Scientist: What is the target?

Colleague: A FAS1-like dehydratase domain-containing protein from Gordonia, possibly just one domain of it. The site centres on a strand carrying both acidic and hydrophobic residues, with a helix and loops nearby.

Scientist: The target sequence is MDSLVEGLSYAIDDVVVDPEHVAEFSAILGAPDDVVPPSYFNVVLMGVVREFVMSGAVPHHGVVHTAEAATYKRTLRLGEVVSTTLEVTTVRRRAGAVQVVTTTTVSAPDEPEIAVVTTTIAFEEEGAAADE

The starting binder, an antibody Fv numbered sequentially along each chain, is VH: DVQLQESGPSLVKPSQTLSLTCSVTGDSRRRFSVSWIRKFPGNRLEYMGFVDAQGIIRYNPSLKSRISITRDTSKNQYYLDLNSVTTEDTATYYCANLRLSYWGQGTLVTVSA VL: DIVLTQSPATLSVTPGNSVSLSCRASQSVGNNLHWYQQKSHESPRLLIKYASTLESGIPSRFSGSGSGTDFTLSINSVETEDFGMYFCQQDNGFPYTFGGGTKLEIK

The two are predicted to dock like this:
Amino acid sequence: MDSLVEGLSYAIDDVVVDPEHVAEFSAILGAPDDVVPPSYFNVVLMGVVREFVMSGAVPHHGVVHTAEAATYKRTLRLGEVVSTTLEVTTVRRRAGAVQVVTTTTVSAPDEPEIAVVTTTIAFEEEGAAADE
Amino acid sequence: DVQLQESGPSLVKPSQTLSLTCSVTGDSRRRFSVSWIRKFPGNRLEYMGFVDAQGIIRYNPSLKSRISITRDTSKNQYYLDLNSVTTEDTATYYCANLRLSYWGQGTLVTVSA
Amino acid sequence: DIVLTQSPATLSVTPGNSVSLSCRASQSVGNNLHWYQQKSHESPRLLIKYASTLESGIPSRFSGSGSGTDFTLSINSVETEDFGMYFCQQDNGFPYTFGGGTKLEIK
Repeated sequence: MDSLVEGLSYAIDDVVVDPEHVAEFSAILGAPDDVVPPSYFNVVLMGVVREFVMSGAVPHHGVVHTAEAATYKRTLRLGEVVSTTLEVTTVRRRAGAVQVVTTTTVSAPDEPEIAVVTTTIAFEEEGAAADE
Repeated sequence: DVQLQESGPSLVKPSQTLSLTCSVTGDSRRRFSVSWIRKFPGNRLEYMGFVDAQGIIRYNPSLKSRISITRDTSKNQYYLDLNSVTTEDTATYYCANLRLSYWGQGTLVTVSA
Repeated sequence: DIVLTQSPATLSVTPGNSVSLSCRASQSVGNNLHWYQQKSHESPRLLIKYASTLESGIPSRFSGSGSGTDFTLSINSVETEDFGMYFCQQDNGFPYTFGGGTKLEIK
């Protein structure tokens, strides 16, 4: 169980933008399957977000998303292999509430910041899930 | 300072299943996509398949349904099973990252009666 | 499958001389062609990625060129530690494939 501190980070290297999986994802959206839809960044980032959630650093319930900001320099390409990171950039505790800012990055060789997603969440320090 | 290391039996009988483990050590907060590659006698390399960090799995069609690649993310271990082996499966087996920039040491597996 | 044909199969060279190794793909792989060195009893080592980009820590006497179907690995002033096997590898289309290799040996 990881401690929630500024600088806590997770990384997933070599995430494949798989053509077959993209085709599946695009079919659900009703989108063309010869271009990676911009929303596929959410699929690529899901793994590192899951690592953070499963770490036990934040509760499994009672968590509110209060803000999100994203910068995308380009779309993903079919067959591309990218790396992802999530870093806890801010932890603020006030009056029994905890506010956490995470910065999640998608990178490729020689492209350090294809996407940067900043997410703010909040929760109460007590009443966090004790199990699961 | 991440390291990959293959382990498993060095001798397997024909028709049995060849089972190997790739252990990744170094940084417990870093997950990899893992590739399996083998080198036959005579220096021919074959890319066998991969499992990525999200669980997408691709197998070389040449191995048809004989191959299975799985993982245990809690142990940071990756597994290769190759069913119904023959002497033609004798090779040095490697695990590596998907970009093939980090390789394990390799383990020689001999298939013989 | 994309077939990578390496030539020559064996190249004998006196240290200090320069050599070029060829890799030809059966269809275009763009720049998704990579070069590896493998010495006896060692694992492959990545030398050149994306046809021409030198991997960090690899000596500058190694260089790569080409695109599409025809690729060349060049070693300027071969040193004794350079002898061994050289493989090209493509990851433009699955399954990823390797060339048959070129053995670089002392003349």

What kind of evidence is there?

Colleague: Every structure and outcome here comes from prediction, and none from a binding measurement. Each design is compared with the incumbent, the best so far.

Scientist: Take heavy-chain Gln54 to Phe, in CDR-H2. The glutamine rests against target Val15.

Colleague: That is expected to hurt badly. The antibody no longer has a reliable placement, so there are no new contacts to interpret. Perhaps the rigid ring cannot fit where a flexible, polar side chain does. The starting design remains the incumbent.

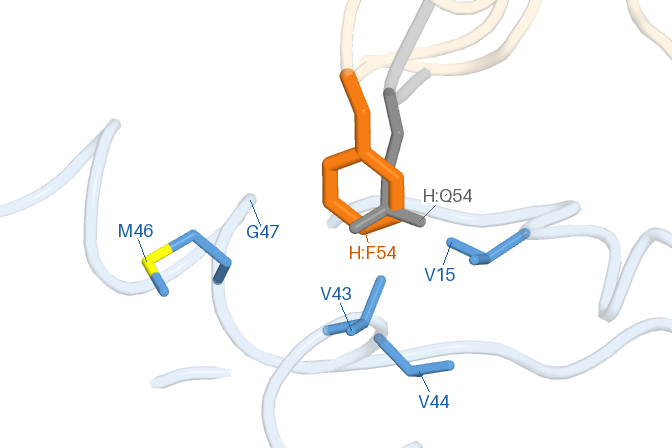
Heavy-chain Gln54 to Phe near target Val15, Val43, Val44 and Gly47, with the old side chain gray, the new one orange and the target blue. The close-ups each come from a single predicted structure, whose polar contacts are dashed; the discussion ignores those that don't recur across predictions.

Scientist: What about heavy-chain Arg29 to His with Arg31 to Lys, in CDR-H1? Arg29 forms a salt bridge with target Asp2 and lies against Leu8 and Tyr10. Arg31 pairs with target Glu51 and touches Ile12.

Colleague: Predicted binding is essentially unchanged, so the incumbent stays. His29 hydrogen-bonds to target Asp2 and the Ser9 backbone, while Lys31 touches Glu51. Both keep their backbone hydrogen bonds to the target strand, 29 with Ala11 and 31 with Ala11 and Asp13. Those bonds and the replacement contacts may explain why the salt bridges can go.

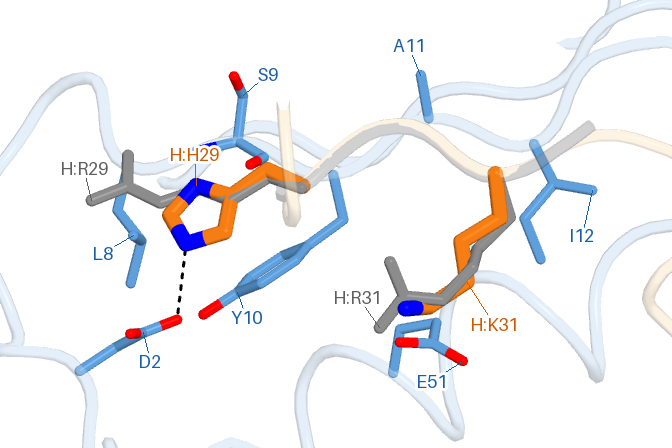
Heavy-chain Arg29 to His and Arg31 to Lys beside target Asp2, Tyr10, Ala11 and Glu51.

Scientist: And heavy-chain Arg29 to Phe with Arg99 to Ser? Arg29 pairs with target Asp2. Arg99, in CDR-H3, pairs with target Asp14, hydrogen-bonds to Ser83 and the Val81 backbone, and touches Pro109.

Colleague: This is expected to be a much weaker binder and is dropped. No dependable arrangement of the complex emerges. Removing two positive charges facing acidic residues is a plausible cause, but the edits cannot be separated.

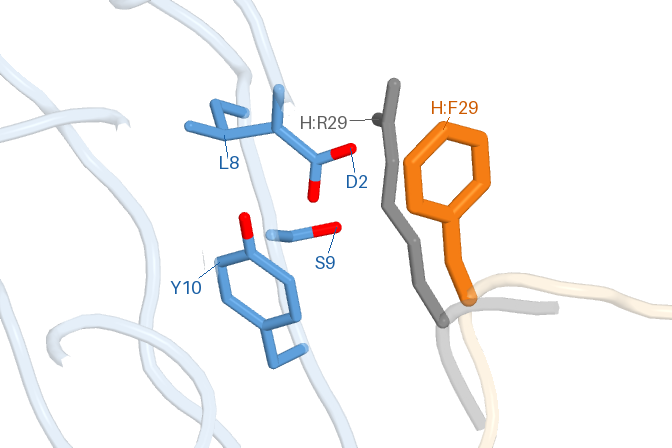
Heavy-chain Arg29 to Phe near target Asp2, Leu8, Ser9 and Tyr10.

Scientist: Consider heavy-chain Phe32 to Ile with Ile56 to Leu. Phe32 lies against target Asp13, and Ile56 against Asp18 and His21.

Colleague: The pair is predicted to improve binding and becomes the incumbent. Ile32 only grazes target Asp13, Leu56 keeps Asp18 but not His21, and heavy-chain Ser33 stops packing against Asp14. These contacts don't explain the gain, and neither edit can take the credit alone.

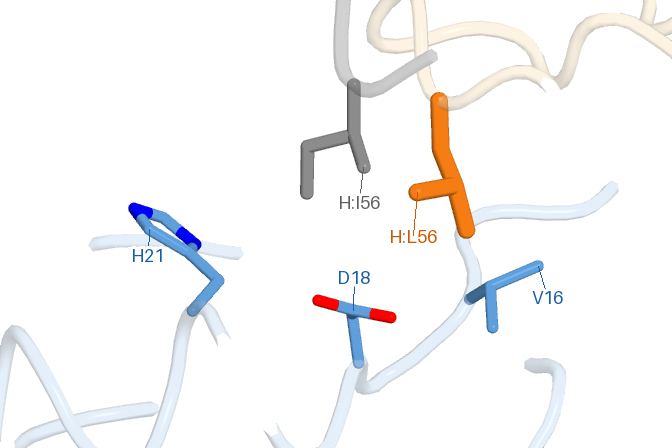
Heavy-chain Ile56 to Leu near target Val16, Asp18 and His21.

Scientist: How about heavy-chain Ser28 to Pro? The serine makes no lasting contact with the target.

Colleague: It is expected to help, and Pro28 is carried forward. The proline makes no lasting contact either. Its ring restricts the backbone, so it may steady CDR-H1 just before the residues that meet the target strand.

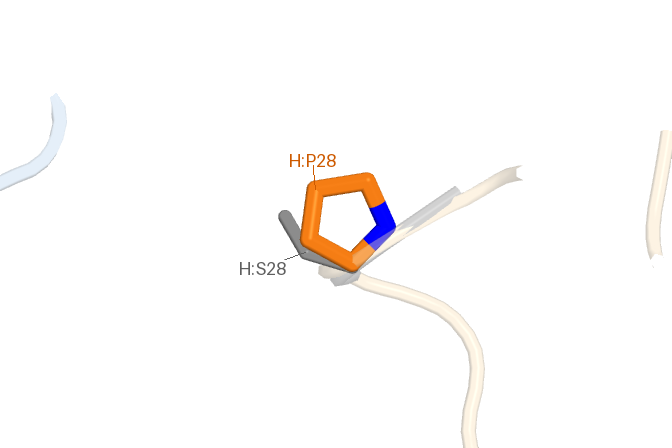
Heavy-chain Ser28 to Pro, with no target residue close enough to show.

Scientist: Now heavy-chain Ala53 to Gly, where the alanine's methyl group touches target Ile12.

Colleague: This design is expected to be a stronger binder and takes over as incumbent. Gly53 makes a backbone-to-backbone hydrogen bond with target Asp14. Heavy-chain Ser33 trades its bonds to the target backbone for one to the Asp14 side chain. Target Val16 gains packing from heavy-chain Asp52 and loses it from Leu56. Removing the methyl probably lets the loop settle against the strand.

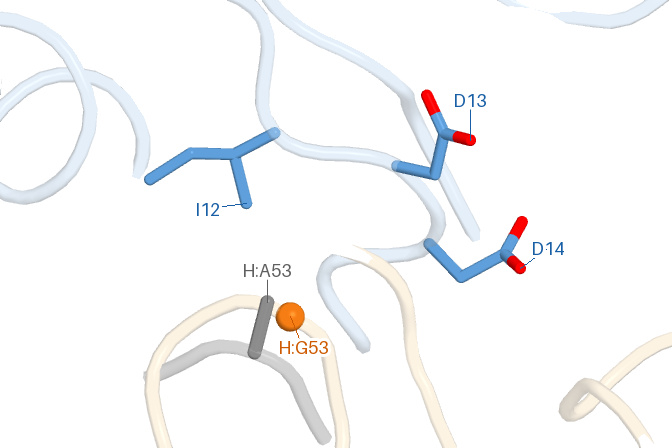
Heavy-chain Ala53 to Gly beside target Ile12, Asp13 and Asp14.

Scientist: What happens with heavy-chain Asp52 to Glu and Leu98 to Phe? Asp52 touches target Val16 and hydrogen-bonds to its backbone. Leu98 sits against target Asp14, Val16 and Val81.

Colleague: Together they are predicted to impair binding, so neither is kept. Both retain their partners, and Glu52 also reaches target Val15. However, heavy-chain Gly53 loses its bond to Asp14, and Ser33 returns to bonding with the target backbone. Extra bulk at either position may disturb the close fit.

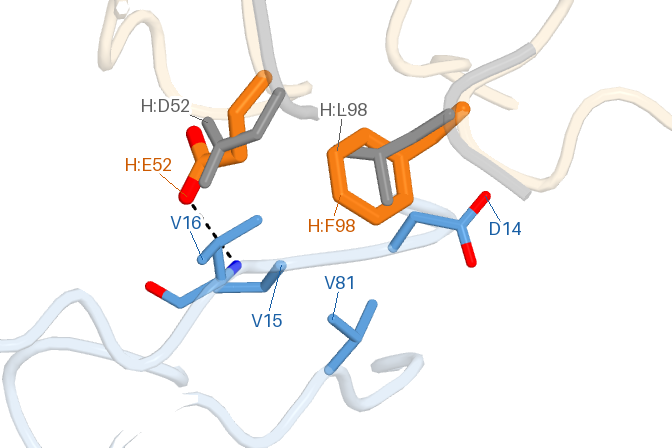
Heavy-chain Asp52 to Glu and Leu98 to Phe around target Asp14, Val15, Val16 and Val81.

Scientist: Take heavy-chain Gly53 to His with Arg58 to Gln. Gly53 bonds to the target Asp14 backbone, and Arg58 forms a salt bridge with target Asp18.

Colleague: They are expected to hurt severely, and the incumbent stands. The antibody shifts: His53 lies against target Ile12 without the backbone bond, Gln58 has no steady partner, and heavy-chain Asp52 lets go of Val16. Crowding at 53, the lost charge pair, or both could be responsible.

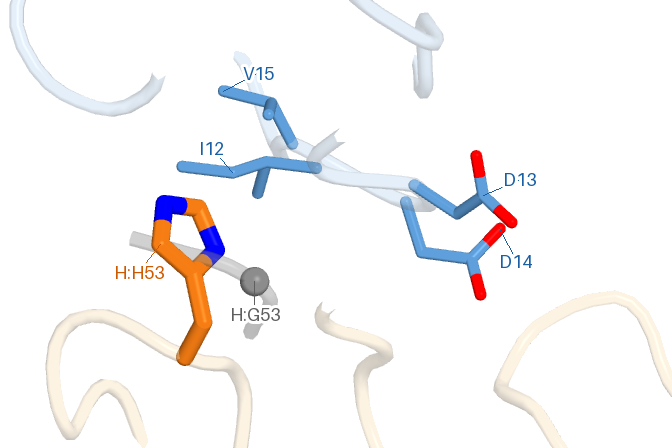
Heavy-chain Gly53 to His near target Ile12, Asp13, Asp14 and Val15.

Scientist: And heavy-chain Arg29 to Leu with Asp52 to Asn? Arg29 pairs with target Asp2 and runs along Leu8, Ser9 and Tyr10, while Asp52 holds target Val16.

Colleague: A much weaker binder is expected, so both are discarded. Leu29 keeps only target Tyr10 and the Ala11 backbone bond. Asn52 switches to the target Asp14 backbone, and heavy-chain Gly53 loses its bond there. Unlike histidine, leucine cannot hydrogen-bond to Asp2, which may matter, though the CDR-H2 rearrangement could matter as much.

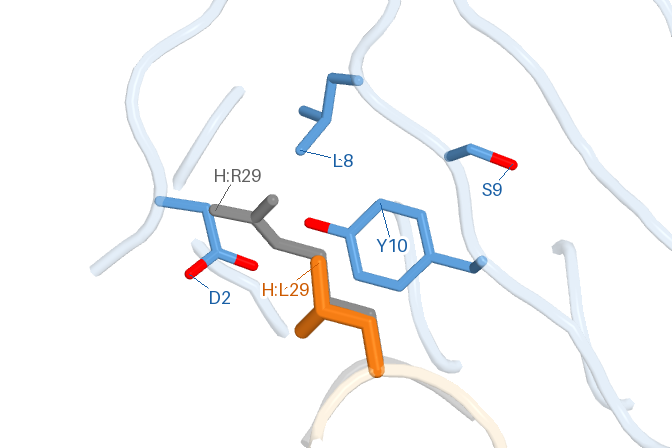
Heavy-chain Arg29 to Leu beside target Asp2, Leu8, Ser9 and Tyr10.

Scientist: What about heavy-chain Ile32 to Arg? The isoleucine just brushes target Asp13.

Colleague: It is expected to make little difference, and Ile32 stays. Arg32 does form a salt bridge with target Asp13. Heavy-chain Arg30 already pairs with that residue, so a second positive partner may add little.

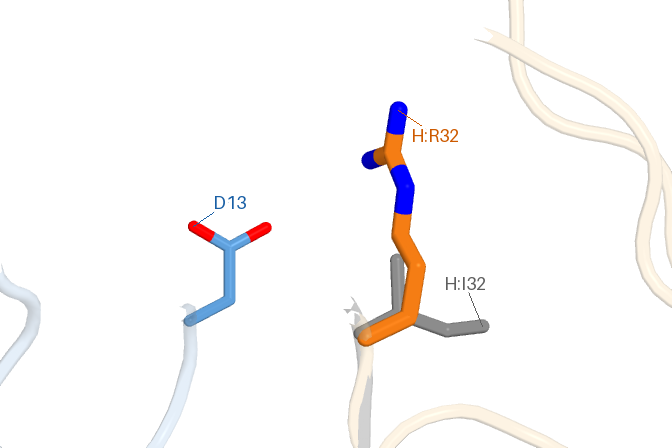
Heavy-chain Ile32 to Arg next to target Asp13.

Scientist: Consider heavy-chain Gly53 to Ala with light-chain Tyr50 to Asn. The glycine bonds to target Asp14, and the tyrosine leans on target Pro109.

Colleague: This is predicted to impair binding sharply and is set aside. Ala53 returns to target Ile12 without the backbone bond, and Asn50 makes no stable contact. Reversing an earlier gain probably accounts for part of the drop, and losing the aromatic ring against proline may add to it.

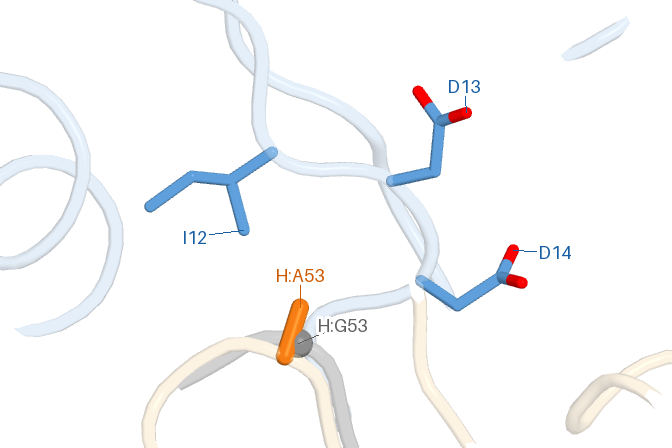
Heavy-chain Gly53 to Ala beside target Ile12, Asp13 and Asp14.

Scientist: How does heavy-chain Gly53 to Asp fare alone, at that same contact with the target Asp14 backbone?

Colleague: It is expected to hurt greatly, so glycine stays. Asp53 rests on target Ile12 and lacks the backbone bond. Heavy-chain Asp52 loses Val16, and Ser33 loses its bond to the Asp14 side chain, despite a few new contacts elsewhere. A carboxylate likely suits this spot poorly, beside a hydrophobic residue and two target aspartates.

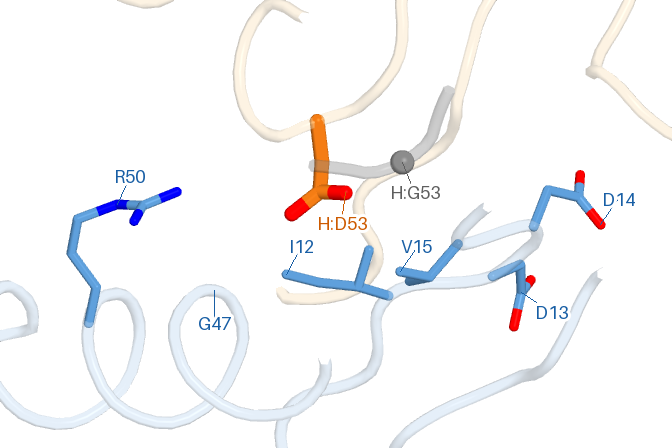
Heavy-chain Gly53 to Asp among target Ile12, Asp13, Asp14, Val15, Gly47 and Arg50.

Scientist: Now heavy-chain Arg31 to Tyr with Gly53 to Ser. Arg31 pairs with target Glu51, touches Ile12 and makes backbone bonds to Ala11 and Asp13. Gly53 bonds to Asp14.

Colleague: The design is expected to be a far weaker binder, leaving the incumbent in place. Ser53 keeps the backbone bond to target Asp14 and adds bonds to the Asp13 and Asp14 backbone. Tyr31 touches target Ile12 and hydrogen-bonds to Glu51, but loses both backbone bonds, which lysine preserves. That suggests trouble at 31, although serine is not tested alone.

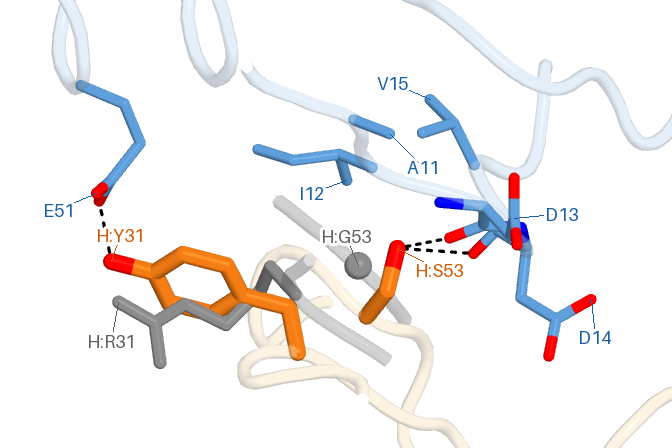
Heavy-chain Arg31 to Tyr and Gly53 to Ser near target Ala11, Ile12, Asp13, Asp14 and Glu51.

Scientist: And heavy-chain Arg31 to Tyr with Gly53 to Asp, starting from those same contacts with the target strand and Glu51?

Colleague: They are predicted to impair binding heavily and are not kept. Tyr31 hardly reaches target Glu51, Asp53 lies on Ile12, and neither makes the backbone bonds. Aspartate alone already brings a large predicted loss, so tyrosine's share is unclear.

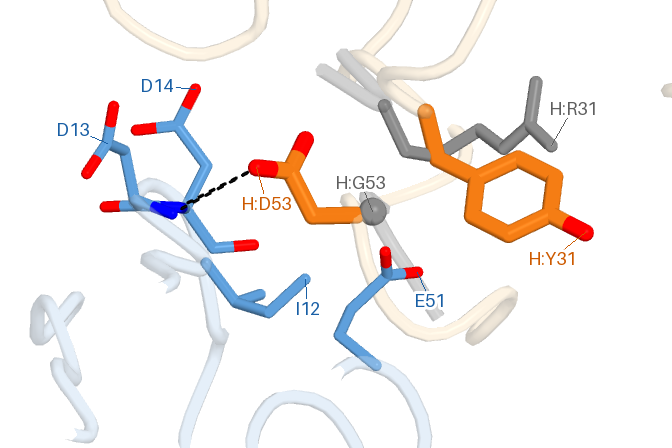
Heavy-chain Arg31 to Tyr and Gly53 to Asp near target Ile12, Asp13, Asp14 and Glu51, with the old binder laid onto the new pose.

Scientist: Which design is best overall?

Colleague: The one carrying heavy-chain Ser28 to Pro, Phe32 to Ile, Ala53 to Gly and Ile56 to Leu. It is expected to be a much stronger binder than the start, and its interface is predicted with confidence.

Its sequence is VH: DVQLQESGPSLVKPSQTLSLTCSVTGDPRRRISVSWIRKFPGNRLEYMGFVDGQGLIRYNPSLKSRISITRDTSKNQYYLDLNSVTTEDTATYYCANLRLSYWGQGTLVTVSA VL: DIVLTQSPATLSVTPGNSVSLSCRASQSVGNNLHWYQQKSHESPRLLIKYASTLESGIPSRFSGSGSGTDFTLSINSVETEDFGMYFCQQDNGFPYTFGGGTKLEIK

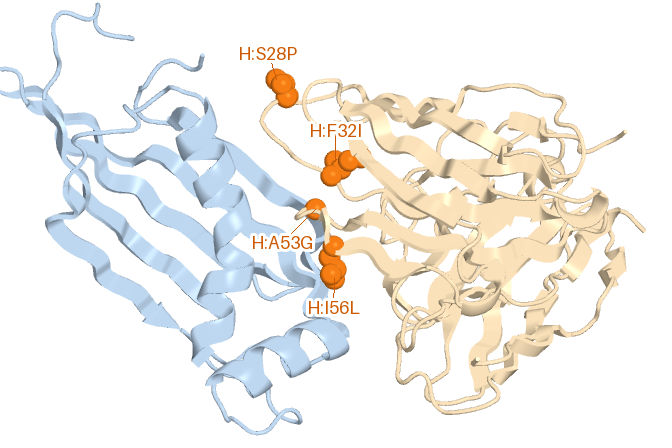
The final complex, with the target pale blue, the binder pale orange and side chains that differ from the start as orange spheres.

Scientist: So what does this target want from a binder?

Colleague: The predictions favor backbone pairing with its strand, from heavy-chain 29 and 31 to target Ala11 and Asp13, and from heavy-chain Gly53 to Asp14. Positive side chains surround that pairing: heavy-chain Arg29, Arg30, Arg31, Arg58 and Arg99 meet target Asp2, Asp13, Glu51, Asp18 and Asp14, respectively. Histidine at 29 with lysine at 31 is tolerated, while an extra arginine at 32 brings no gain.

They also favor polar heavy-chain Gln54, which in the final model hydrogen-bonds to the backbone of target Val43, Val44 and Gly47, and short Asp52 at the Val16 backbone. Heavy-chain Phe50 and Leu98 cover target Val16, and light-chain Tyr50 covers Pro109. In the heavy chain, keep Pro28 and the Ile32 and Leu56 pair, and avoid phenylalanine at 54 and side chains at 53, especially aspartate. Be wary of hydrophobic or aromatic replacements at 29 and 31, changes at 52 and 98, and removing the charge at 58 or 99, though that evidence comes only from paired edits.